# Designing a minibinder against a DUF7793 domain

The target is a DUF7793 domain-containing protein from a Flavobacteriales bacterium: MLPLGKARPFELWREQDRLHLHLASGTRVGVREMKELLRLIEALDPGRMCPVLYWQDELVQVDVRARDLLRRACRGQGRAVGFVVRDVADRVQGNFFQRFHRPRFPFRVCHDQEDALRWFRERRQAIQLGMPR

The starting design is a 93-residue minibinder: MKIRVLSIPSDRPEQTPEQQRRLVERVRRLRRERGIEVEVDEKGLENGEPGRALALIVEDEGGVSWIRSLEDLSFEEAQEAVREVVEEAARRA

The two are predicted to dock like this:
């Protein structure tokens, strides 16, 4: 059994058209951890800008400074993030982030995975129609 | 099954540049033993630059890619993580 600090606090993987990010129960994300996550996301999907399907287990804590870092780092053309909420605590956290941190990247609190996937498809279509590429 | 070894920026990597080179060589040796395709991104690895850490990207047969960071692991833990990643890749092959 690995030491507690050496367990996998998160899992990050890419399927064909989206990234998945899961934070395990009790994970704490400070500025250092957020910087690492952003670097790993870029390494896994350089320049392709796949949306992120995000969910978390219980007792996940993301520091205010880490949230501010995320807001600034993704300004403009950041990846879409769909936060799939599992309970009231997640919904409150997601709503608070959206209302008070006002992310400058596409961010949505989603009721389940299919809700997030539908939103990703809608965004992809809108981008194709609005962008000459 | 494919494994990529990457050097990424890090504020406080737990392995020295020499230990990172040894980890890369370990992945290369396991390629020969297990017949797994291994690609090494040598940018940043050749100079032994401070402020870098290693990560492994594993792509399975279905095109799904996982990433595992070695940044916060001791050298011994990183060696075990490399072994675990390679063995998991071999099992899924």
């Amino acid at each position: 059994m690995l030491p507690l600090g050496k367990a996998r606090p998160f899992e990050l993987w890419r399927e064909q058209d989206r990234l998945h990010l899961h934070l395990a129960s009790g994970t704490r994300v400070g500025v250092r951890e957020m910087k690492e996550l952003l670097r790993l996301i870029e390494a896994l999907d350089p320049g392709r800008m796949c949306p992120v399907l995000y969910w978390q287990d219980e007792l996940v804590q993301v520091d205010v400074r880490a949230r501010d870092l995320l807001r600034r780092a993704c300004r403009g053309q950041g990846r879409a993030v769909g936060f799939v909420v599992r309970d009231v605590a997640d919904r409150v956290q997601g709503n608070f982030f959206q209302r008070f941190h006002r992310p400058r990247f596409p961010f949505r609190v989603c009721h389940d995975q299919e809700d997030a996937l539908r939103w990703f498809r809608e965004r992809r279509q809108a981008i194709q129609l609005g962008m000459p590429r | 099954m494919k494994i990529r070894v990457l050097s990424i920026p890090s504020d406080r990597p737990e392995q020295t540049p020499e230990q990172q080179r040894r980890l890369v060589e370990r992945v290369r040796r396991l390629r020969r033993e297990r017949g797994i395709e291994v690609e090494v991104d040598e940018k940043g690895l050749e100079n032994g630059e401070p402020g870098r850490a290693l990560a492994l990207i594993v792509e399975d047969e279905g095109g799904v890619s996982w990433i595992r960071s070695l940044e916060d692991l001791s050298f011994e833990e990183a060696q075990e993580a490399v072994r675990e990643v390679v063995e998991e890749a071999a099992r899924r092959a």

The site has a strand portion, target residues E11 to E15, and a helical portion that presents R32, K35, E36, R39, L40, A43 and L44. The target's K6 and R8 lie in a neighbouring loop. The binder's fourth strand pairs with the target strand, while its loops and other strands meet the helical portion. All structures and binding effects described here come from calculation, not experiment.

Each variant is made from the best design so far and compared with it. All replacements are in the binder.

## The fourth strand and the surrounding loops

With L70->F, predicted binding is improved. Position 70 lies in the loop after the fourth strand, and neither leucine nor phenylalanine makes steady contact with the target, so the contacts do not explain the gain. F70 is carried forward.

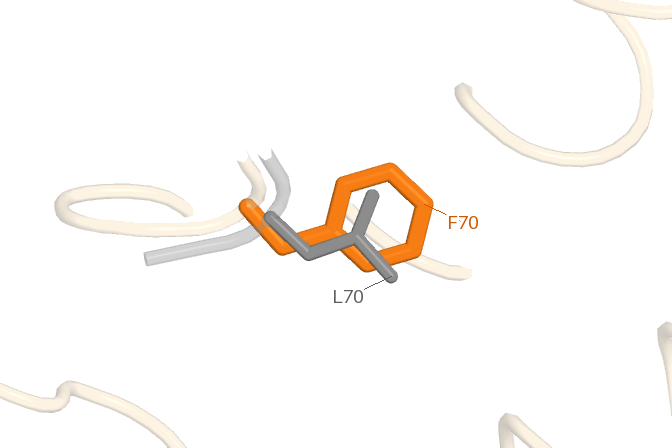
L70->F, with no target residue near enough to draw; close-ups show the old side chain in gray, the new one in orange and target residues in blue. Here and below, any dashes link polar atoms that lie close in one sampled model; the description keeps to bonds found in a majority of the models.

A55->P + R68->L is predicted to be severely damaging, and no reliable complex is obtained. A55, in the third strand, only grazes target L40. R68, in the fourth, rests against target R8 despite their shared positive charge. Leucine would remove that repulsion, but proline lacks a backbone NH and often disrupts strands. Either replacement could be responsible, and neither is kept.

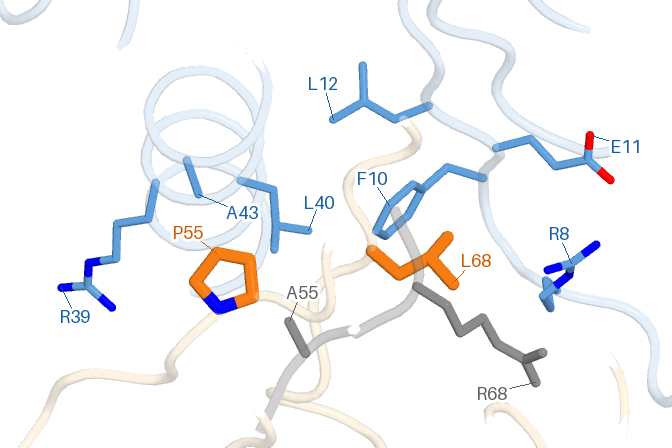
R68->L + A55->P laid onto the earlier design's pose, with target R8, F10, E11, L12, R39, L40 and A43.

For R12->Q + E77->W, predicted affinity falls sharply, and the binder's placement becomes uncertain. Its loop residue R12 lies against the like-charged target R32, while E77, in the second helix, forms a salt bridge with target K6. Trading that bridge for a bulky aromatic ring may be costly, but the effect of the glutamine cannot be separated out. The pair is dropped.

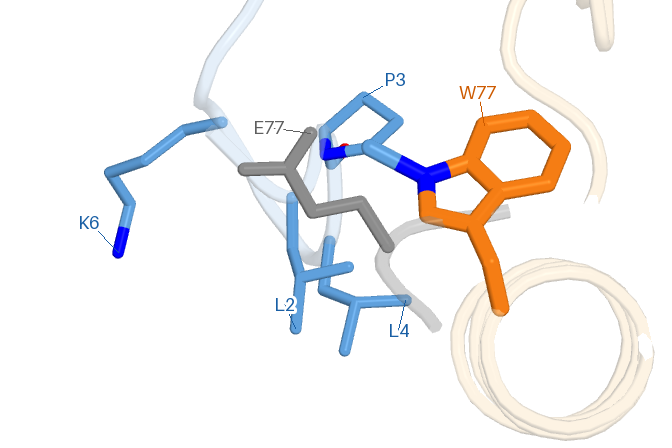
E77->W beside target L2, P3, L4 and K6.

W66->R is predicted to be tolerated, with no clear gain. Like tryptophan, arginine at this fourth-strand position lies against target W13, as its long side chain and flat guanidinium group allow. Binder E71 gains a salt bridge with target R39, but the binder's I8 and V64 lose contact with target L40 and E15, respectively, and its S65 loses a hydrogen bond to target R14. These changes may offset one another. The best design so far retains W66.

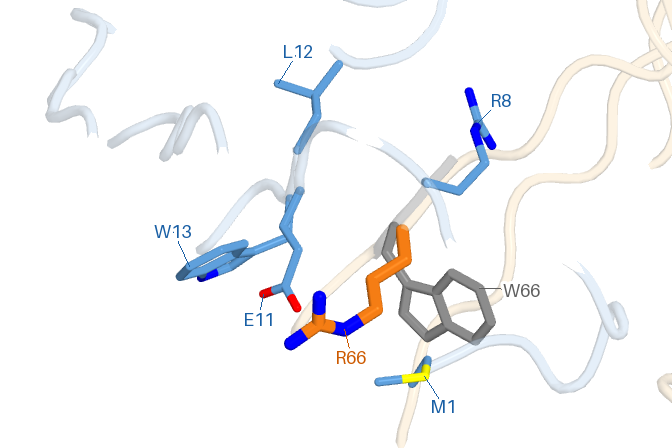
W66->R with target M1, R8, E11, L12 and W13.

K43->R leaves predicted binding essentially unchanged. The replacement preserves the positive charge at a loop position where neither side chain engages the target consistently. It is not adopted.

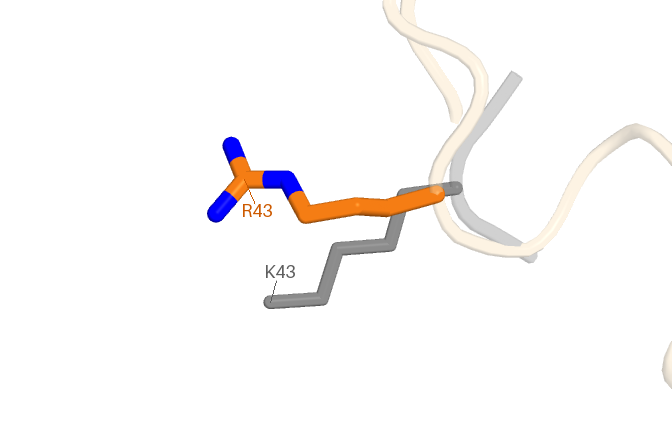
K43->R, with no target residue close enough to be shown.

After I67->M, the modelled interaction gets much weaker, and no dependable binding arrangement emerges. I67 pairs its backbone with target L12 and fits its side chain among target L12, L40 and L44, joining the two portions of the site. Methionine is also hydrophobic, but it is longer and more flexible, and lacks the β-branch that favors strand structure. The position therefore seems to require a particular shape, and I67 stays.

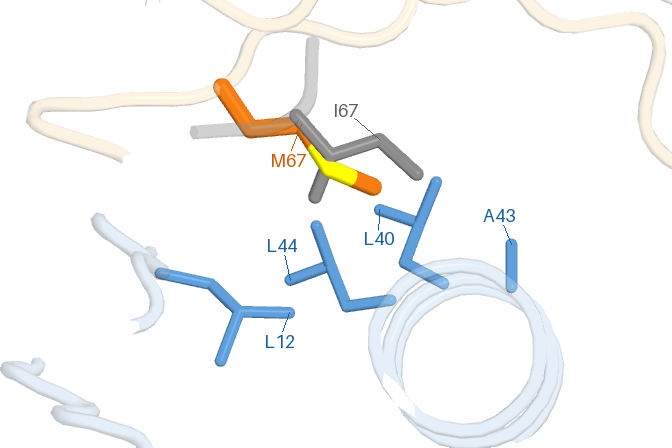
I67->M among target L12, L40, A43 and L44.

E42->D + W66->R is predicted to be advantageous. Loop residue 42 has no lasting target contact as either acid. R66 again lies against target W13 and this time also forms a salt bridge with target E11, although binder S65 again loses a hydrogen bond to target R14.

The new charge pair is a plausible contributor. However, W66->R alone gave no clear gain, and E42->D is not tested alone, so the benefit belongs to the combination. Both replacements join F70 in the best design so far.

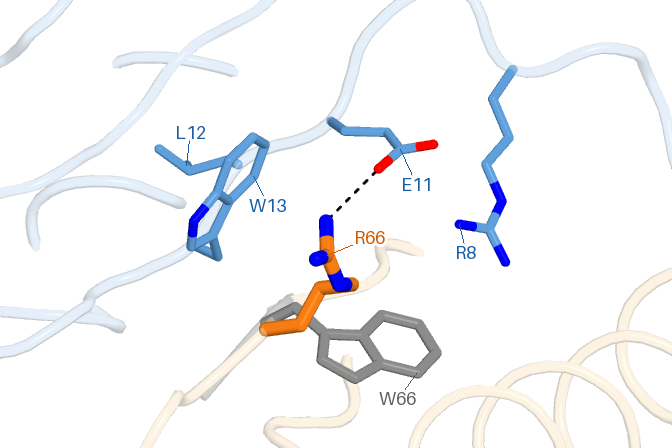
W66->R beside target R8, E11, L12 and W13.

## The edges of the interface

With E84->Q, predicted affinity stays about the same. In the second helix, E84 has no steady partner, whereas the neutral glutamine touches target P3. Binder V58 also reaches target L2, and binder R68 and A81 reach target L4. In exchange, binder I8 leaves target L40, the backbone hydrogen bond between binder P9 and target R39 disappears, and binder R66 loses its bridge to target E11. Contact appears to be redistributed without net benefit, so E84 remains.

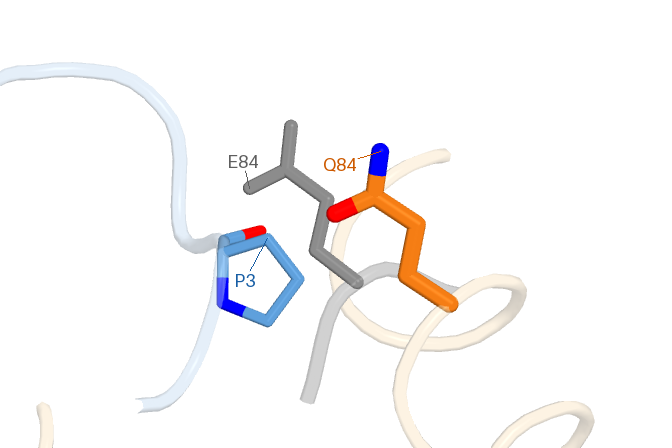
E84->Q near target P3, with the old binder laid onto the new pose.

D11->Q reduces predicted binding. From the loop after the first strand, binder D11 forms salt bridges with K35 and R39 on the target helix. Glutamine can make hydrogen bonds but has no negative charge, and it finds no steady partner here. Loss of the charge attraction is the likely cause, and the variant is set aside.

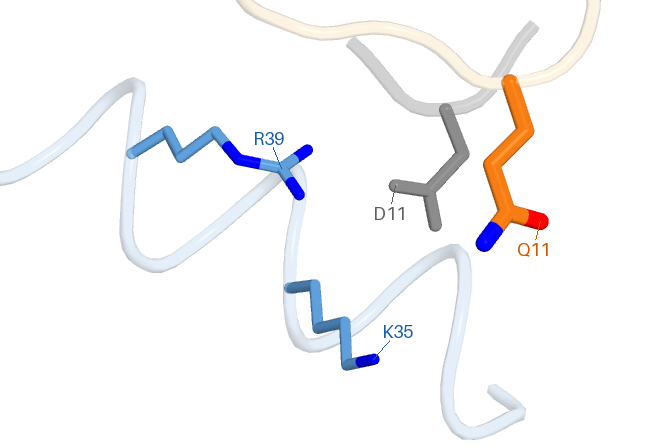
D11->Q facing target K35 and R39.

V64->S makes the modelled interaction far weaker. At the start of the fourth strand, V64 nestles against target W13 and E15, while the smaller, polar serine only brushes target R14 and E15. The binder shifts, losing the salt bridges from its D72 to target R32 and from its E88 to target R8. Valine's nonpolar packing probably helps hold the whole binder in position, and it is retained.

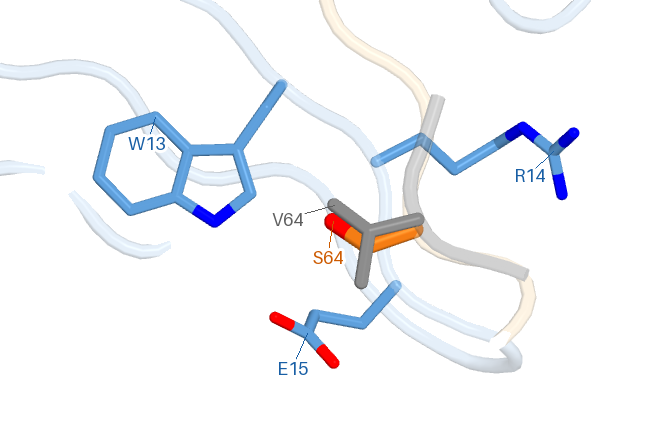
V64->S alongside target W13, R14 and E15.

For D11->H, predicted binding is weaker. Histidine, mostly uncharged at neutral pH, does not maintain the aspartate's contacts with target K35 and R39, and the bridge between binder D72 and target R32 is lost as well. Two chemically different polar replacements now point to the importance of negative charge at this position. D11 stays.

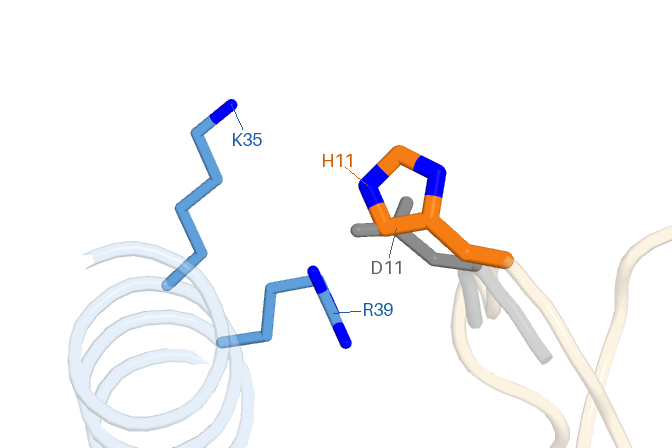
D11->H opposite target K35 and R39.

## The strand pairing and the helical face

L6->G + V64->I brings a large fall in predicted affinity, with no trustworthy model of the complex. L6, in the first strand, makes only glancing contact with target A43, but glycine could destabilize the binder's own sheet. Isoleucine adds a carbon where V64 meets target W13 and E15, and might crowd them. The variant cannot distinguish these explanations and is not kept.

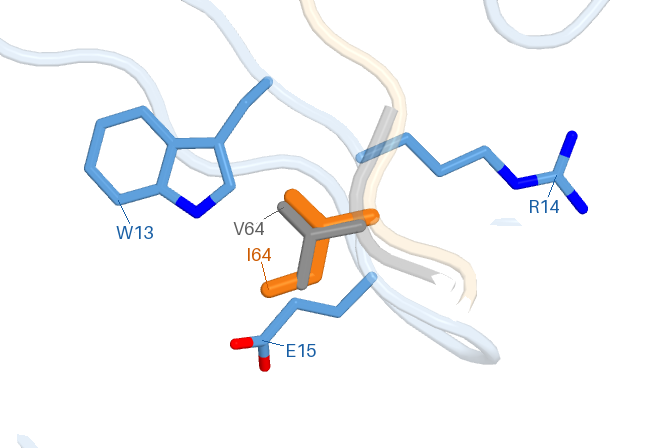
V64->I next to target W13, R14 and E15.

E71->P is predicted to be strongly damaging. Loop residue E71 lies against target E36, an apparently unfavorable meeting of acids. Proline removes that repulsion and touches both E36 and L40 of the target. Binder F70 now reaches target R8 and F10, and binder R4 hydrogen-bonds to the backbone of target A43.

Along the fourth strand, however, V64 leaves target W13, R66 loses target E11, and R68 is no longer close to target R8. Proline's rigid backbone may reshape the loop and disturb the adjoining strand, outweighing the new contacts. E71 is retained.

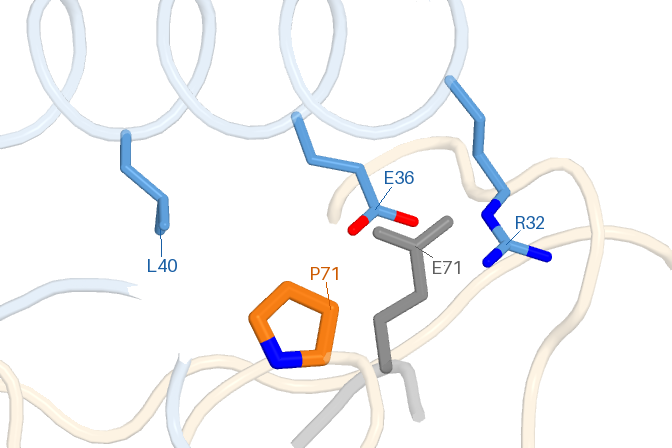
E71->P with target R32, E36 and L40.

With D11->H + I67->G, predicted binding is greatly reduced, and the binder has no well-defined placement. Histidine removes the charge facing target K35 and R39, while glycine removes the side chain that sits among target L12, L40 and L44. D11->H alone was less harmful, which suggests that emptying this hydrophobic site adds substantially to the damage. Both replacements are discarded.

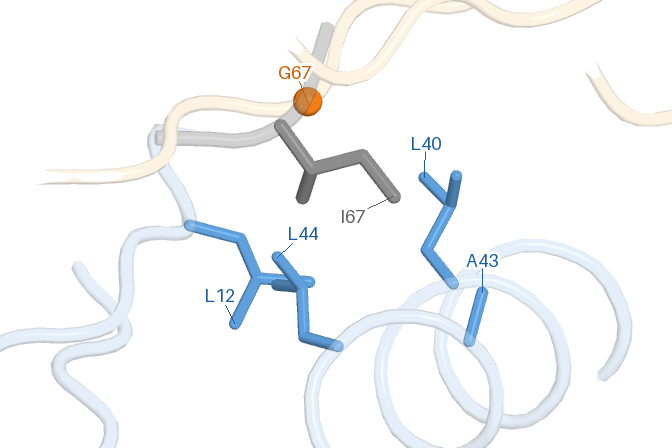
I67->G with target L12, L40, A43 and L44.

Predicted affinity falls with S65->G + E76->R. Glycine preserves the fourth strand's backbone hydrogen bonding to target R14, and position 76, in the second helix, has no steady target contact before or after. The salt bridge from binder E88 to target R8 disappears. A more flexible strand or the charge reversal on the helix could account for the decline, and neither replacement is carried forward.

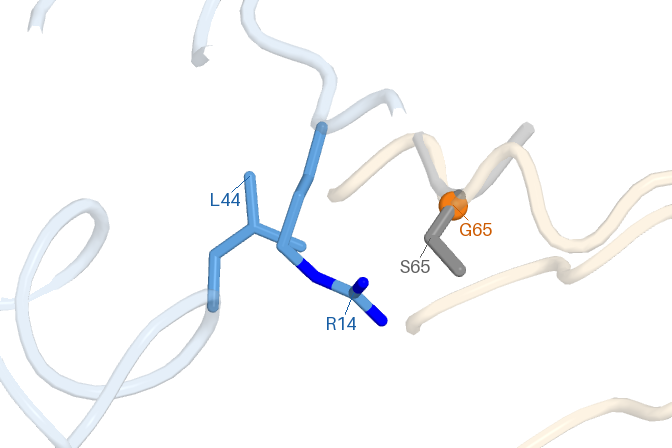
S65->G near target R14 and L44.

For I67->M + E80->A, predicted binding is much weaker, and the complex cannot be modelled with confidence. E80, in the second helix, has no regular target partner, whereas methionine again replaces the isoleucine fitted against target L12, L40 and L44. I67->M alone had a similar effect, so it is sufficient to explain this result, and E80->A offers no evident rescue. The pair is not adopted.

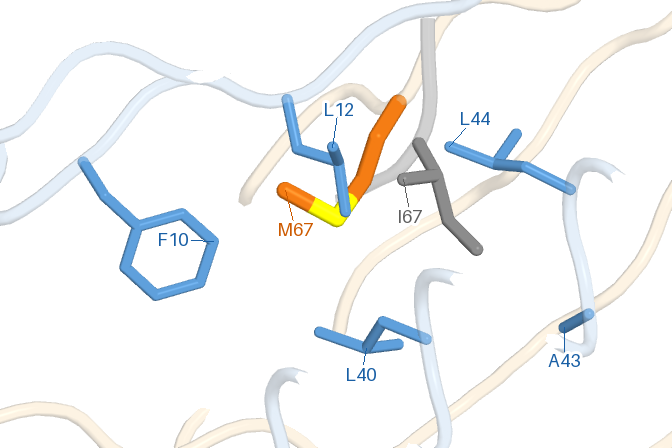
I67->M surrounded by target F10, L12, L40, A43 and L44.

## The complete interface

The best design overall carries E42->D + W66->R + L70->F. Its predicted binding is stronger than that of the starting design, and its interface is modelled with confidence.

Its sequence is: MKIRVLSIPSDRPEQTPEQQRRLVERVRRLRRERGIEVEVDDKGLENGEPGRALALIVEDEGGVSRIRSFEDLSFEEAQEAVREVVEEAARRA

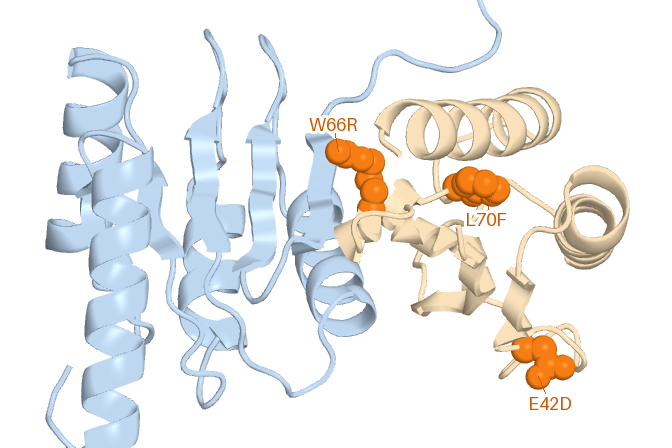
The whole final complex, with the target in pale blue, the binder in pale orange and side chains that differ from the start as orange spheres.

The predictions favor a binder strand that pairs with target L12 and R14 through the backbone of positions 67 and 65. Isoleucine is preferred at 67, against target L12, L40 and L44, and valine at 64, against target W13 and E15. Binder I8, I57 and S69 add packing on the helical face, though their roles are not tested by replacement.

Around this core, the predictions favor aspartate at binder position 11, facing target K35 and R39. Binder D72 and E88 supply further acidic partners for target R32 and R8. Position 66 accepts tryptophan or arginine against target W13, with arginine favored in combination with D42. Phenylalanine is preferred to leucine at 70, for reasons the contacts do not reveal.

The replacements to avoid, on these predictions, are methionine or glycine at 67, serine at 64, glutamine or histidine at 11, and proline at 71. Removing a like-charge pair or adding peripheral contacts is not enough to improve predicted binding when the established packing and salt bridges are disturbed.